# Fitting a minibinder to a cytidylate kinase-like protein

A binding site that mixes grease with charge makes competing demands. On this cytidylate kinase-like family protein from Lachnospiraceae, valines and phenylalanines lie among arginines, lysines and acidic side chains. A binder has to cover the nonpolar surfaces without stranding their charged neighbors, which give up water only at a cost.

The target sequence is: MYDYIAIERTYGSGGHKIAEQLAKRLNYRLYDRSVVVETCKRMGLDYDVVSGMDEQNPVKTFFNAPGDNPSMEEKIYNTQVSIIKEAAEQPGCIFVGRGASEILKDKKILKVFITARDSYRRDRAKNVEKIEEAKIDETMKKFDKKREKFFSTHVNGGKWGSIEYFDLIIDSSEISEDGAVAMLEALAKA

The starting binder, 63 residues long, is: DESKILFELPDGSIISLEELYDLLDGGDPEKYTKEQLKSIEKIAMALGIDDESAMSNIINAIN

Folding the sequences together gives this model.
Amino acid sequence: MYDYIAIERTYGSGGHKIAEQLAKRLNYRLYDRSVVVETCKRMGLDYDVVSGMDEQNPVKTFFNAPGDNPSMEEKIYNTQVSIIKEAAEQPGCIFVGRGASEILKDKKILKVFITARDSYRRDRAKNVEKIEEAKIDETMKKFDKKREKFFSTHVNGGKWGSIEYFDLIIDSSEISEDGAVAMLEALAKA
Amino acid sequence: DESKILFELPDGSIISLEELYDLLDGGDPEKYTKEQLKSIEKIAMALGIDDESAMSNIINAIN
């Protein structure tokens, strides 16, 4: 039985869609949009927080802090670490990305990597996500590199997509998105 | 409340998290300049909003 599931994925593998469907099947909370909202509140980006101070300057923006864009990303990550740990005080959580498997390494957390063949991912980008064909290869590279770099930066000793780190690696081009959901549901309940 | 979470873009304009999600959910990107869209993409990715269905609208609108 796994009360916690961390999902990492390559671009165009359907990993987020699989996570959404799995959350519904298990009646688990999918930590996605609510983490973003809570991050923004804790960083003081909420209008109600600044209403008594200066409504004309409701944010220190990502773009106006001198030389500070990497620092902003670190502040976001550290805030999200706290949110993820608090969420995991209750069972029944699915996390997509953000190195949740490292954050919750003291829990029994299922570590899943979802990928697919390049031709499948390109086809999904074109026909499902409607990415303009000329932009597909650059989009796949950009997202995969950013996801891999995020993972290597925050997951000590783990390699993105490696069998040494992940409990399960799924090729969604072979077993389908529905097959992946069914397999993960069975494993989480085992 | 997403409508109360605000981001200032480099050109001084303001976008709420609600407006950001409306764009990601299929809203009209022509409401924004290409420079605004690049800034919105950067905000979204920094927050961890990078799933394929959410980002396609912005990706197609930026050269």

The structures here are computed, and every effect on binding comes from a calculation rather than an experiment. Each variant makes one or two substitutions in the binder and is compared with the parent sequence, meaning the best design up to that point.

## P10S

Binder P10 sits in a loop and rests against the target's F63. With serine in its place, the design ranks about the same, and the parent sequence stays.

S10 finds no lasting partner, but the nearby binder strand makes new backbone hydrogen bonds with target T61 and F63. These may offset the nonpolar contacts that disappear.

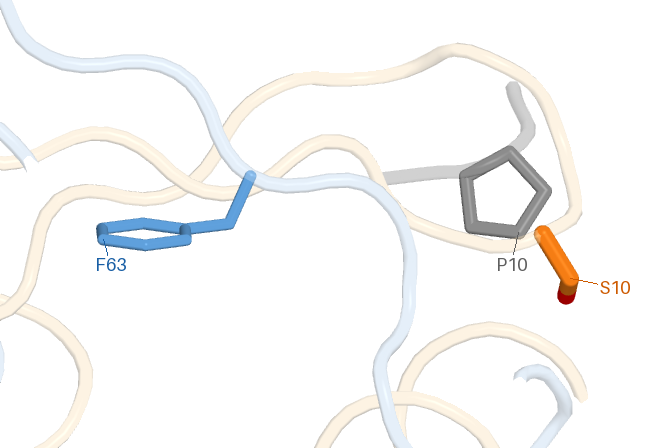
P10S near target F63, with the old side chain in gray, the new one in orange and the target in blue. In every panel, a dashed line is a polar contact in that particular model; the discussion ignores those that don't recur across predictions.

## E2K + I59L

Loop residue E2 of the binder forms a salt bridge with target R33 and touches V37. Binder I59, in the third helix, lies against target I131 and F143, with a backbone hydrogen bond to K135. This variant ranks lower and is dropped.

K2 only grazes V37, while L59 retains F143 alone. Placing a positive charge near an arginine is a plausible cost, as is losing I131, but the pair cannot separate the two.

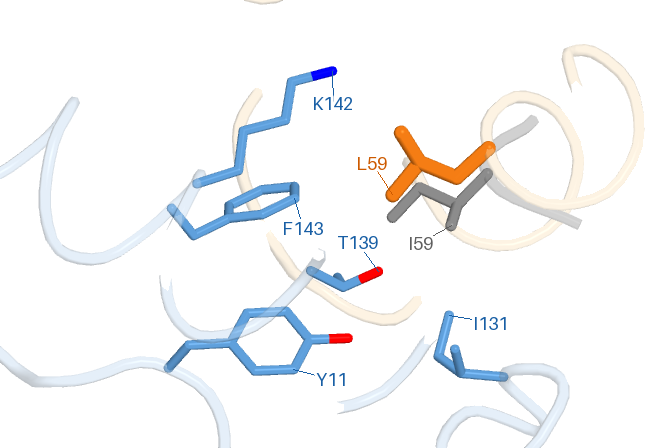
I59L with target Y11, I131, T139, K142 and F143.

## E8I + E52D

On the binder's strand, E8 contacts target T61. Binder E52, early in the third helix, touches target Y11, G12 and E129, hydrogen-bonds to the G12 backbone and pairs with R147. Together the substitutions are predicted to stabilize the complex, and the variant becomes the parent sequence.

I8 merely brushes target V50 and M53. D52 keeps the G12 and R147 bonds, though its charge lies close to that of E129, and binder S56 gains a hydrogen bond to E129. A shorter acid may hold the same partners with less flexibility to lose, although either substitution could be responsible.

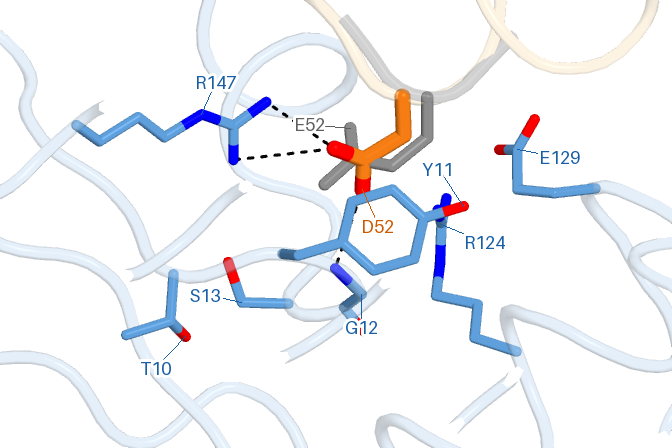
E52D among target Y11, G12, R124, E129 and R147.

## D1P + M55I

The binder's first residue, D1, hardly reaches target K41, while its M55, in the third helix, leans on target F143. By the model, this variant is less likely to bind, so neither substitution is kept.

P1 has no stable contact, and I55 touches both Y11 and F143 on the target. However, the binder moves, losing the links from its E2 to target R33 and V37 and the hydrogen bond from its D51 to target H16. Isoleucine branches close to the backbone and may fit less easily than flexible methionine.

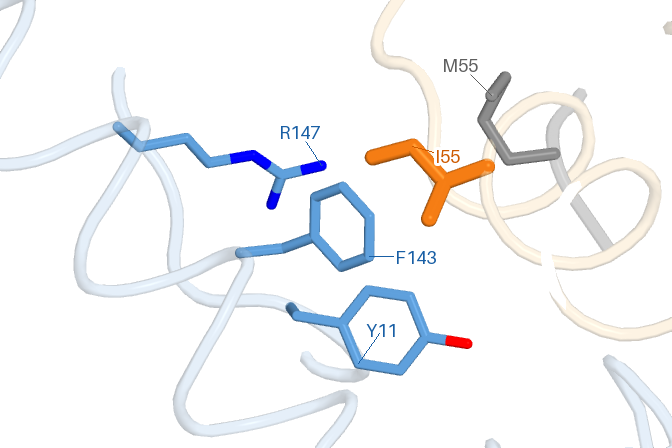
M55I beside target Y11, F143 and R147.

## D51P + M55V

Binder D51, in the loop before the third helix, lies against target H16 and hydrogen-bonds to it. M55 again starts on target F143. The combination ranks worse and is set aside.

P51 now meets F143, which V55 scarcely reaches. The binder settles differently, and its D50 loses a backbone hydrogen bond to target R147. Proline may distort the loop, or valine may be too short to replace methionine.

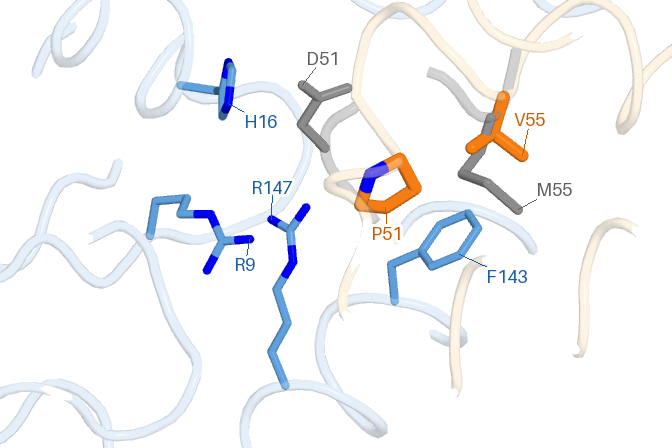
D51P + M55V with target R9, H16, F143 and R147.

## E2Y

This substitution changes only binder E2, the partner of target R33 and V37. Tyrosine here is predicted to destabilize the complex, and the parent sequence keeps its glutamate.

Y2 still touches V37, but the salt bridge is gone and the binder shifts. Together with the earlier lysine variant, this suggests that an acid suits the neighborhood of R33.

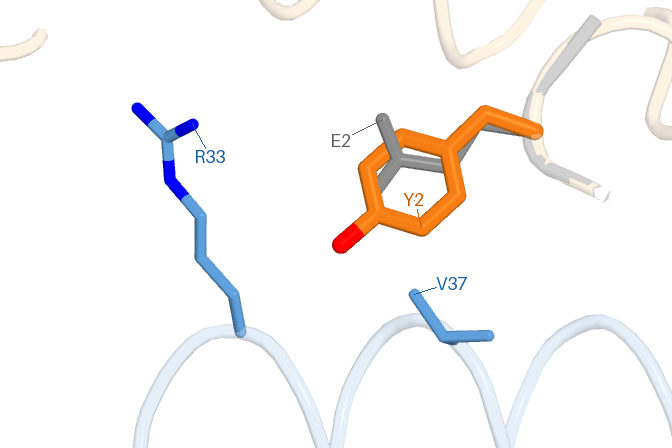
E2Y next to target R33 and V37.

## Y21F + M45W

Y21, in the binder's first helix, rests on target R33. M45, in its second helix, contacts target F143 and K146. The variant ranks higher, and both substitutions are carried forward.

F21 reaches V36 and V37 as well as R33, so a ring without a hydroxyl may sit better on this nonpolar patch. W45 offers a broader surface to the same partners methionine had, and neither substitution can be credited alone. The gain comes even though binder E2 loses its salt bridge to R33, so that bridge is apparently dispensable here.

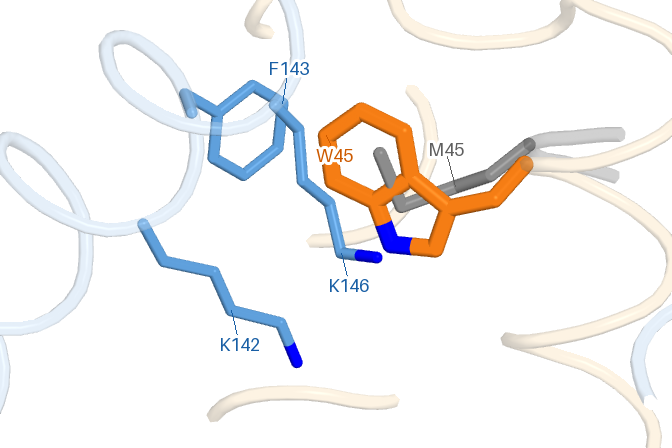
M45W against target K142, F143 and K146.

## F7E + F21H

Binder F7, on the strand, lies against target F62, and binder F21 covers target R33, V36 and V37. The resulting design ranks far worse and is discarded.

E7 makes only glancing contact with target K60 through F63, and H21 does little more than skim R33. The binder repositions, with its I5 leaving target C40 and its L17 leaving V37. Replacing two nonpolar rings with polar side chains probably undermines the hydrophobic packing on this side of the interface.

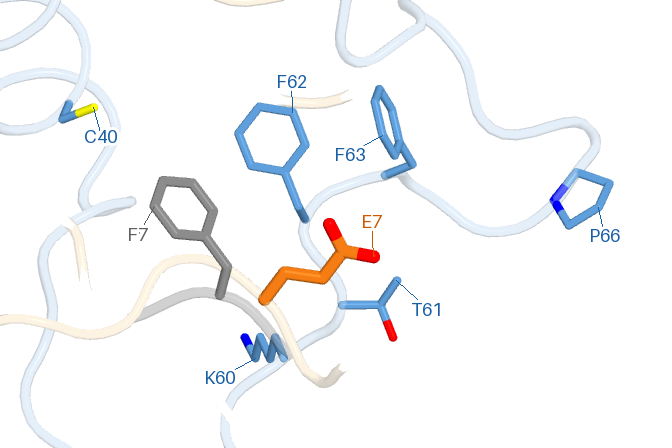
F7E near target C40, K60, T61, F62, F63 and P66.

## E41S + K42D

These neighbors in the binder's second helix each form a salt bridge, E41 with target K142 and K42 with target D68. Changing both leaves the ranking essentially level, so the parent sequence stands.

S41 has no persistent contact, and D42 only brushes target F62 and F63. Salt bridges exposed to water often contribute little, which may be the case here. A regained backbone hydrogen bond from binder A46 to target R98 could also compensate.

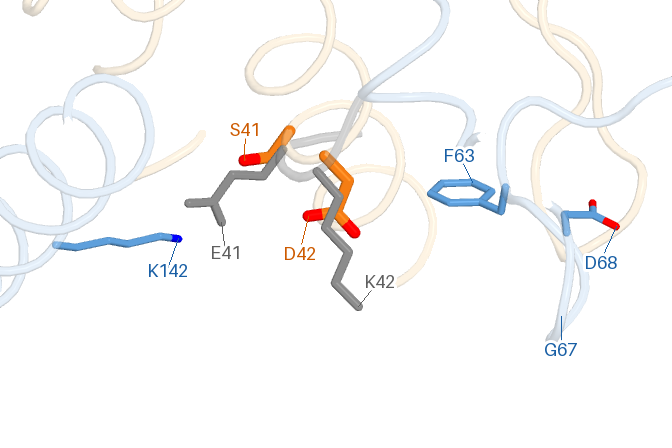
E41S + K42D with target F63, G67, D68 and K142.

## D51F + D52E

Binder D51 contacts target H16, while binder D52 touches target Y11 and E129 and bonds to R147 and the G12 backbone. The pair is predicted to destabilize the complex and is not retained.

F51 touches H16 and D32 on the target. E52 keeps the G12 bond but takes its salt bridge to target R124 instead of R147. That switch may be costly, as may a nonpolar ring beside an aspartate.

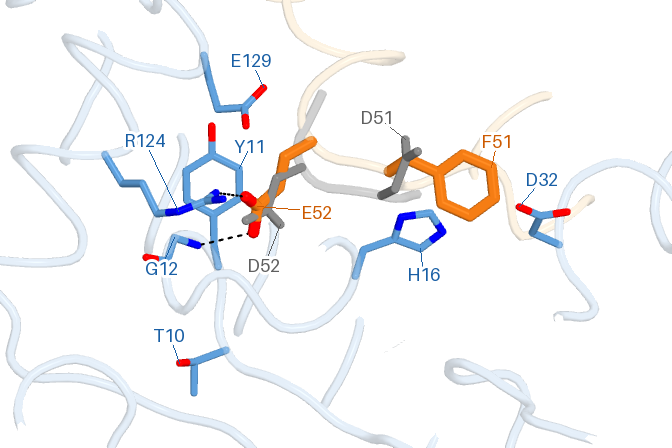
D51F + D52E among target Y11, G12, H16, D32, R124 and E129.

## I5M + W45V

Loop residue I5 of the binder touches target C40 and D46, and binder W45 lies across target F143 and K146. The model rates this variant about as likely to bind as the parent sequence, which remains in place.

M5 contacts target C40 and K41. V45 gives up F143 but keeps K146, and the backbone at binder positions 45 and 46 hydrogen-bonds to target R98. A large ring at 45 therefore seems optional, at least alongside M5.

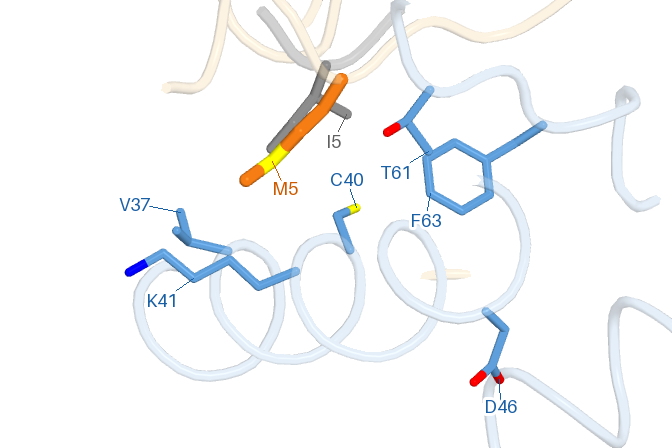
I5M with target V37, C40, K41, D46, T61 and F63.

## L17M

L17, in the binder's first helix, sits against target V37. Methionine makes no clear difference to the ranking and is not adopted.

M17 contacts target C40 instead, apparently trading one nonpolar contact for another of similar value.

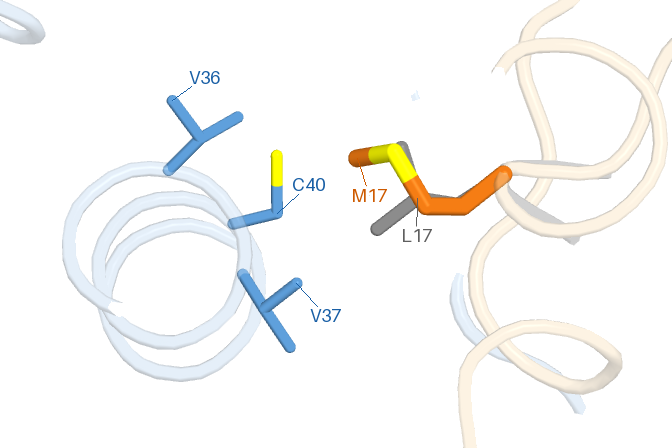
L17M beside target V36, V37 and C40.

## S53E

In the third helix, binder S53 hydrogen-bonds through its backbone to target E129. The glutamate variant ranks roughly even with the parent sequence, so serine stays.

E53 gains a salt bridge with target R124 but also presses against the negatively charged E129. Attraction and repulsion may cancel.

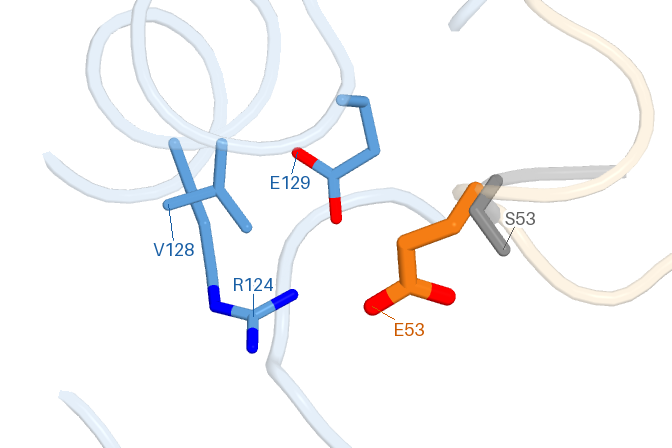
S53E near target R124, V128 and E129.

## L17R

Here binder L17, the neighbor of target V37, becomes arginine. The design ranks lower, and the leucine is retained.

R17 makes only faint contact with target V37 and C40. The binder moves, its E2 turning to target K41 and its D51 leaving target H16. Since methionine is tolerated, the likely problem is putting a charge against a nonpolar surface.

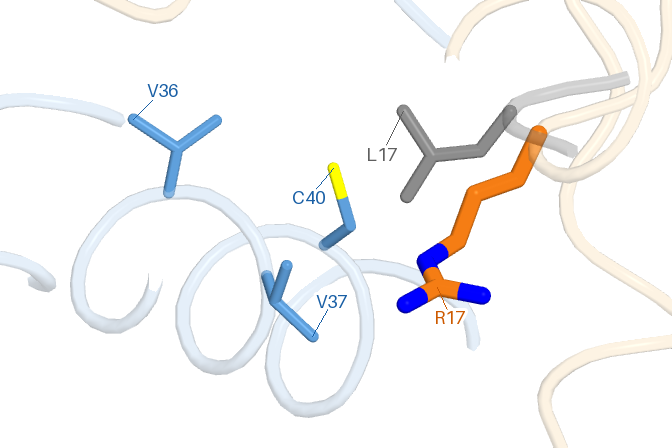
L17R with target V36, V37 and C40.

## W45Y + D51L

Binder W45 covers target F143 and K146, and binder D51 adjoins target H16. By the model, this variant is much less likely to bind, and it goes no further.

Y45 keeps both partners and adds target K142, while L51 still touches H16, so the contacts do not explain the drop. Suspicion falls on position 51, because proline, phenylalanine and leucine there all appear in lower-ranked variants. Each comes with a second substitution, however.

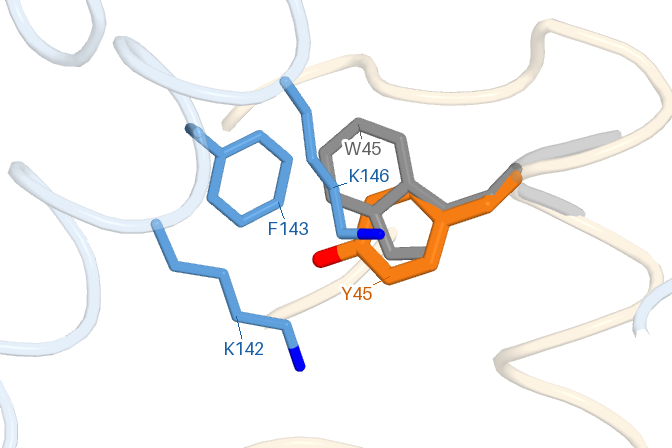
W45Y against target K142, F143 and K146.

## D25E

D25, in the binder's first helix, forms a salt bridge with target R33. Lengthening it to glutamate leaves the predicted stability of the complex about the same, and the parent sequence is unchanged.

E25 preserves the bridge, and binder E2 renews its own link to R33 without evident benefit. The flexible arginine can probably accommodate either acid.

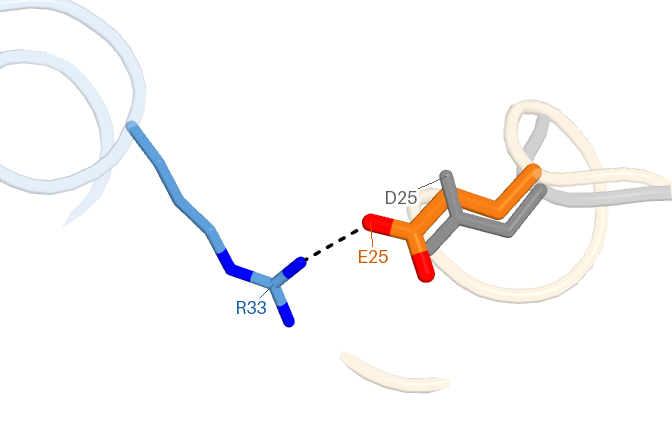
D25E beside target R33.

## I59T

Binder I59 contacts target I131 and F143, and its backbone hydrogen-bonds to target K135. With threonine, the design ranks better and becomes the parent sequence.

T59 keeps only I131. Binder N60 exchanges its hydrogen bonds to the target backbone at K130 and E132 for one at E129, and the backbone of binder W45 bonds to target R98. The smaller side chain may let the helix seat more comfortably, though the contacts do not settle the cause. The earlier leucine variant keeps F143 and loses I131, hinting that I131 is the more useful partner.

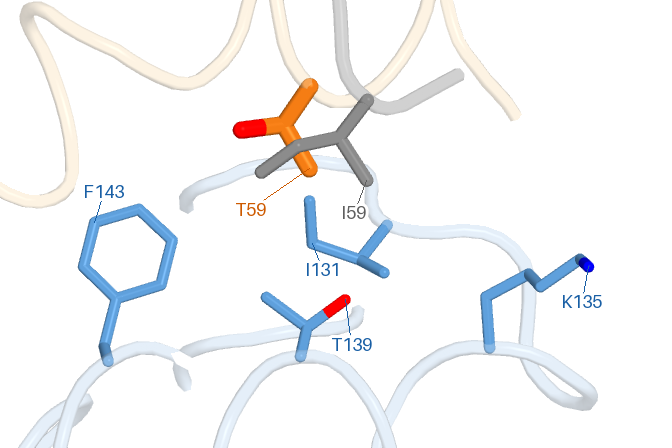
I59T with target I131, K135, T139 and F143.

## The resulting design

The best design carries E8I + Y21F + M45W + E52D + I59T. It ranks far higher than the starting binder, and its interface is predicted with confidence.

Its sequence is: DESKILFILPDGSIISLEELFDLLDGGDPEKYTKEQLKSIEKIAWALGIDDDSAMSNITNAIN

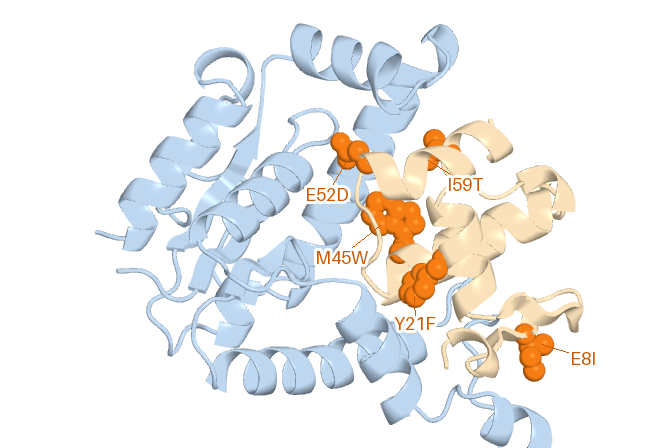
The final complex, with the target in pale blue, the binder in pale orange and the side chains that differ from the start as orange spheres.

## What this target wants from a binder

The predictions favor nonpolar cover for the target's V36, V37 and C40. The binder supplies this with F21, leucine or methionine at 17, and I5, L47 and I49. Arginine at 17 is disfavored, as is making positions 7 and 21 polar together.

They also favor an acidic stretch at binder positions 50 to 52. D50 pairs with target R9 and R147, D51 meets H16, and D52 bonds to R147 and the G12 backbone. Nonpolar replacements at 51 are best avoided, although that evidence comes from paired substitutions.

Around target F143, the favored binder has M55 and W45, with some latitude at 45, while the small T59 sits against target I131. Variants with isoleucine or valine at 55 rank lower, again as part of a pair.

Near target R33, the model prefers glutamate to tyrosine at binder position 2 and accepts either acid at 25. Elsewhere, an extra salt bridge is no guarantee of better predicted binding: those at binder positions 41 and 42 can go together with little effect, and a new one at 53, beside the target's E129, brings no clear gain.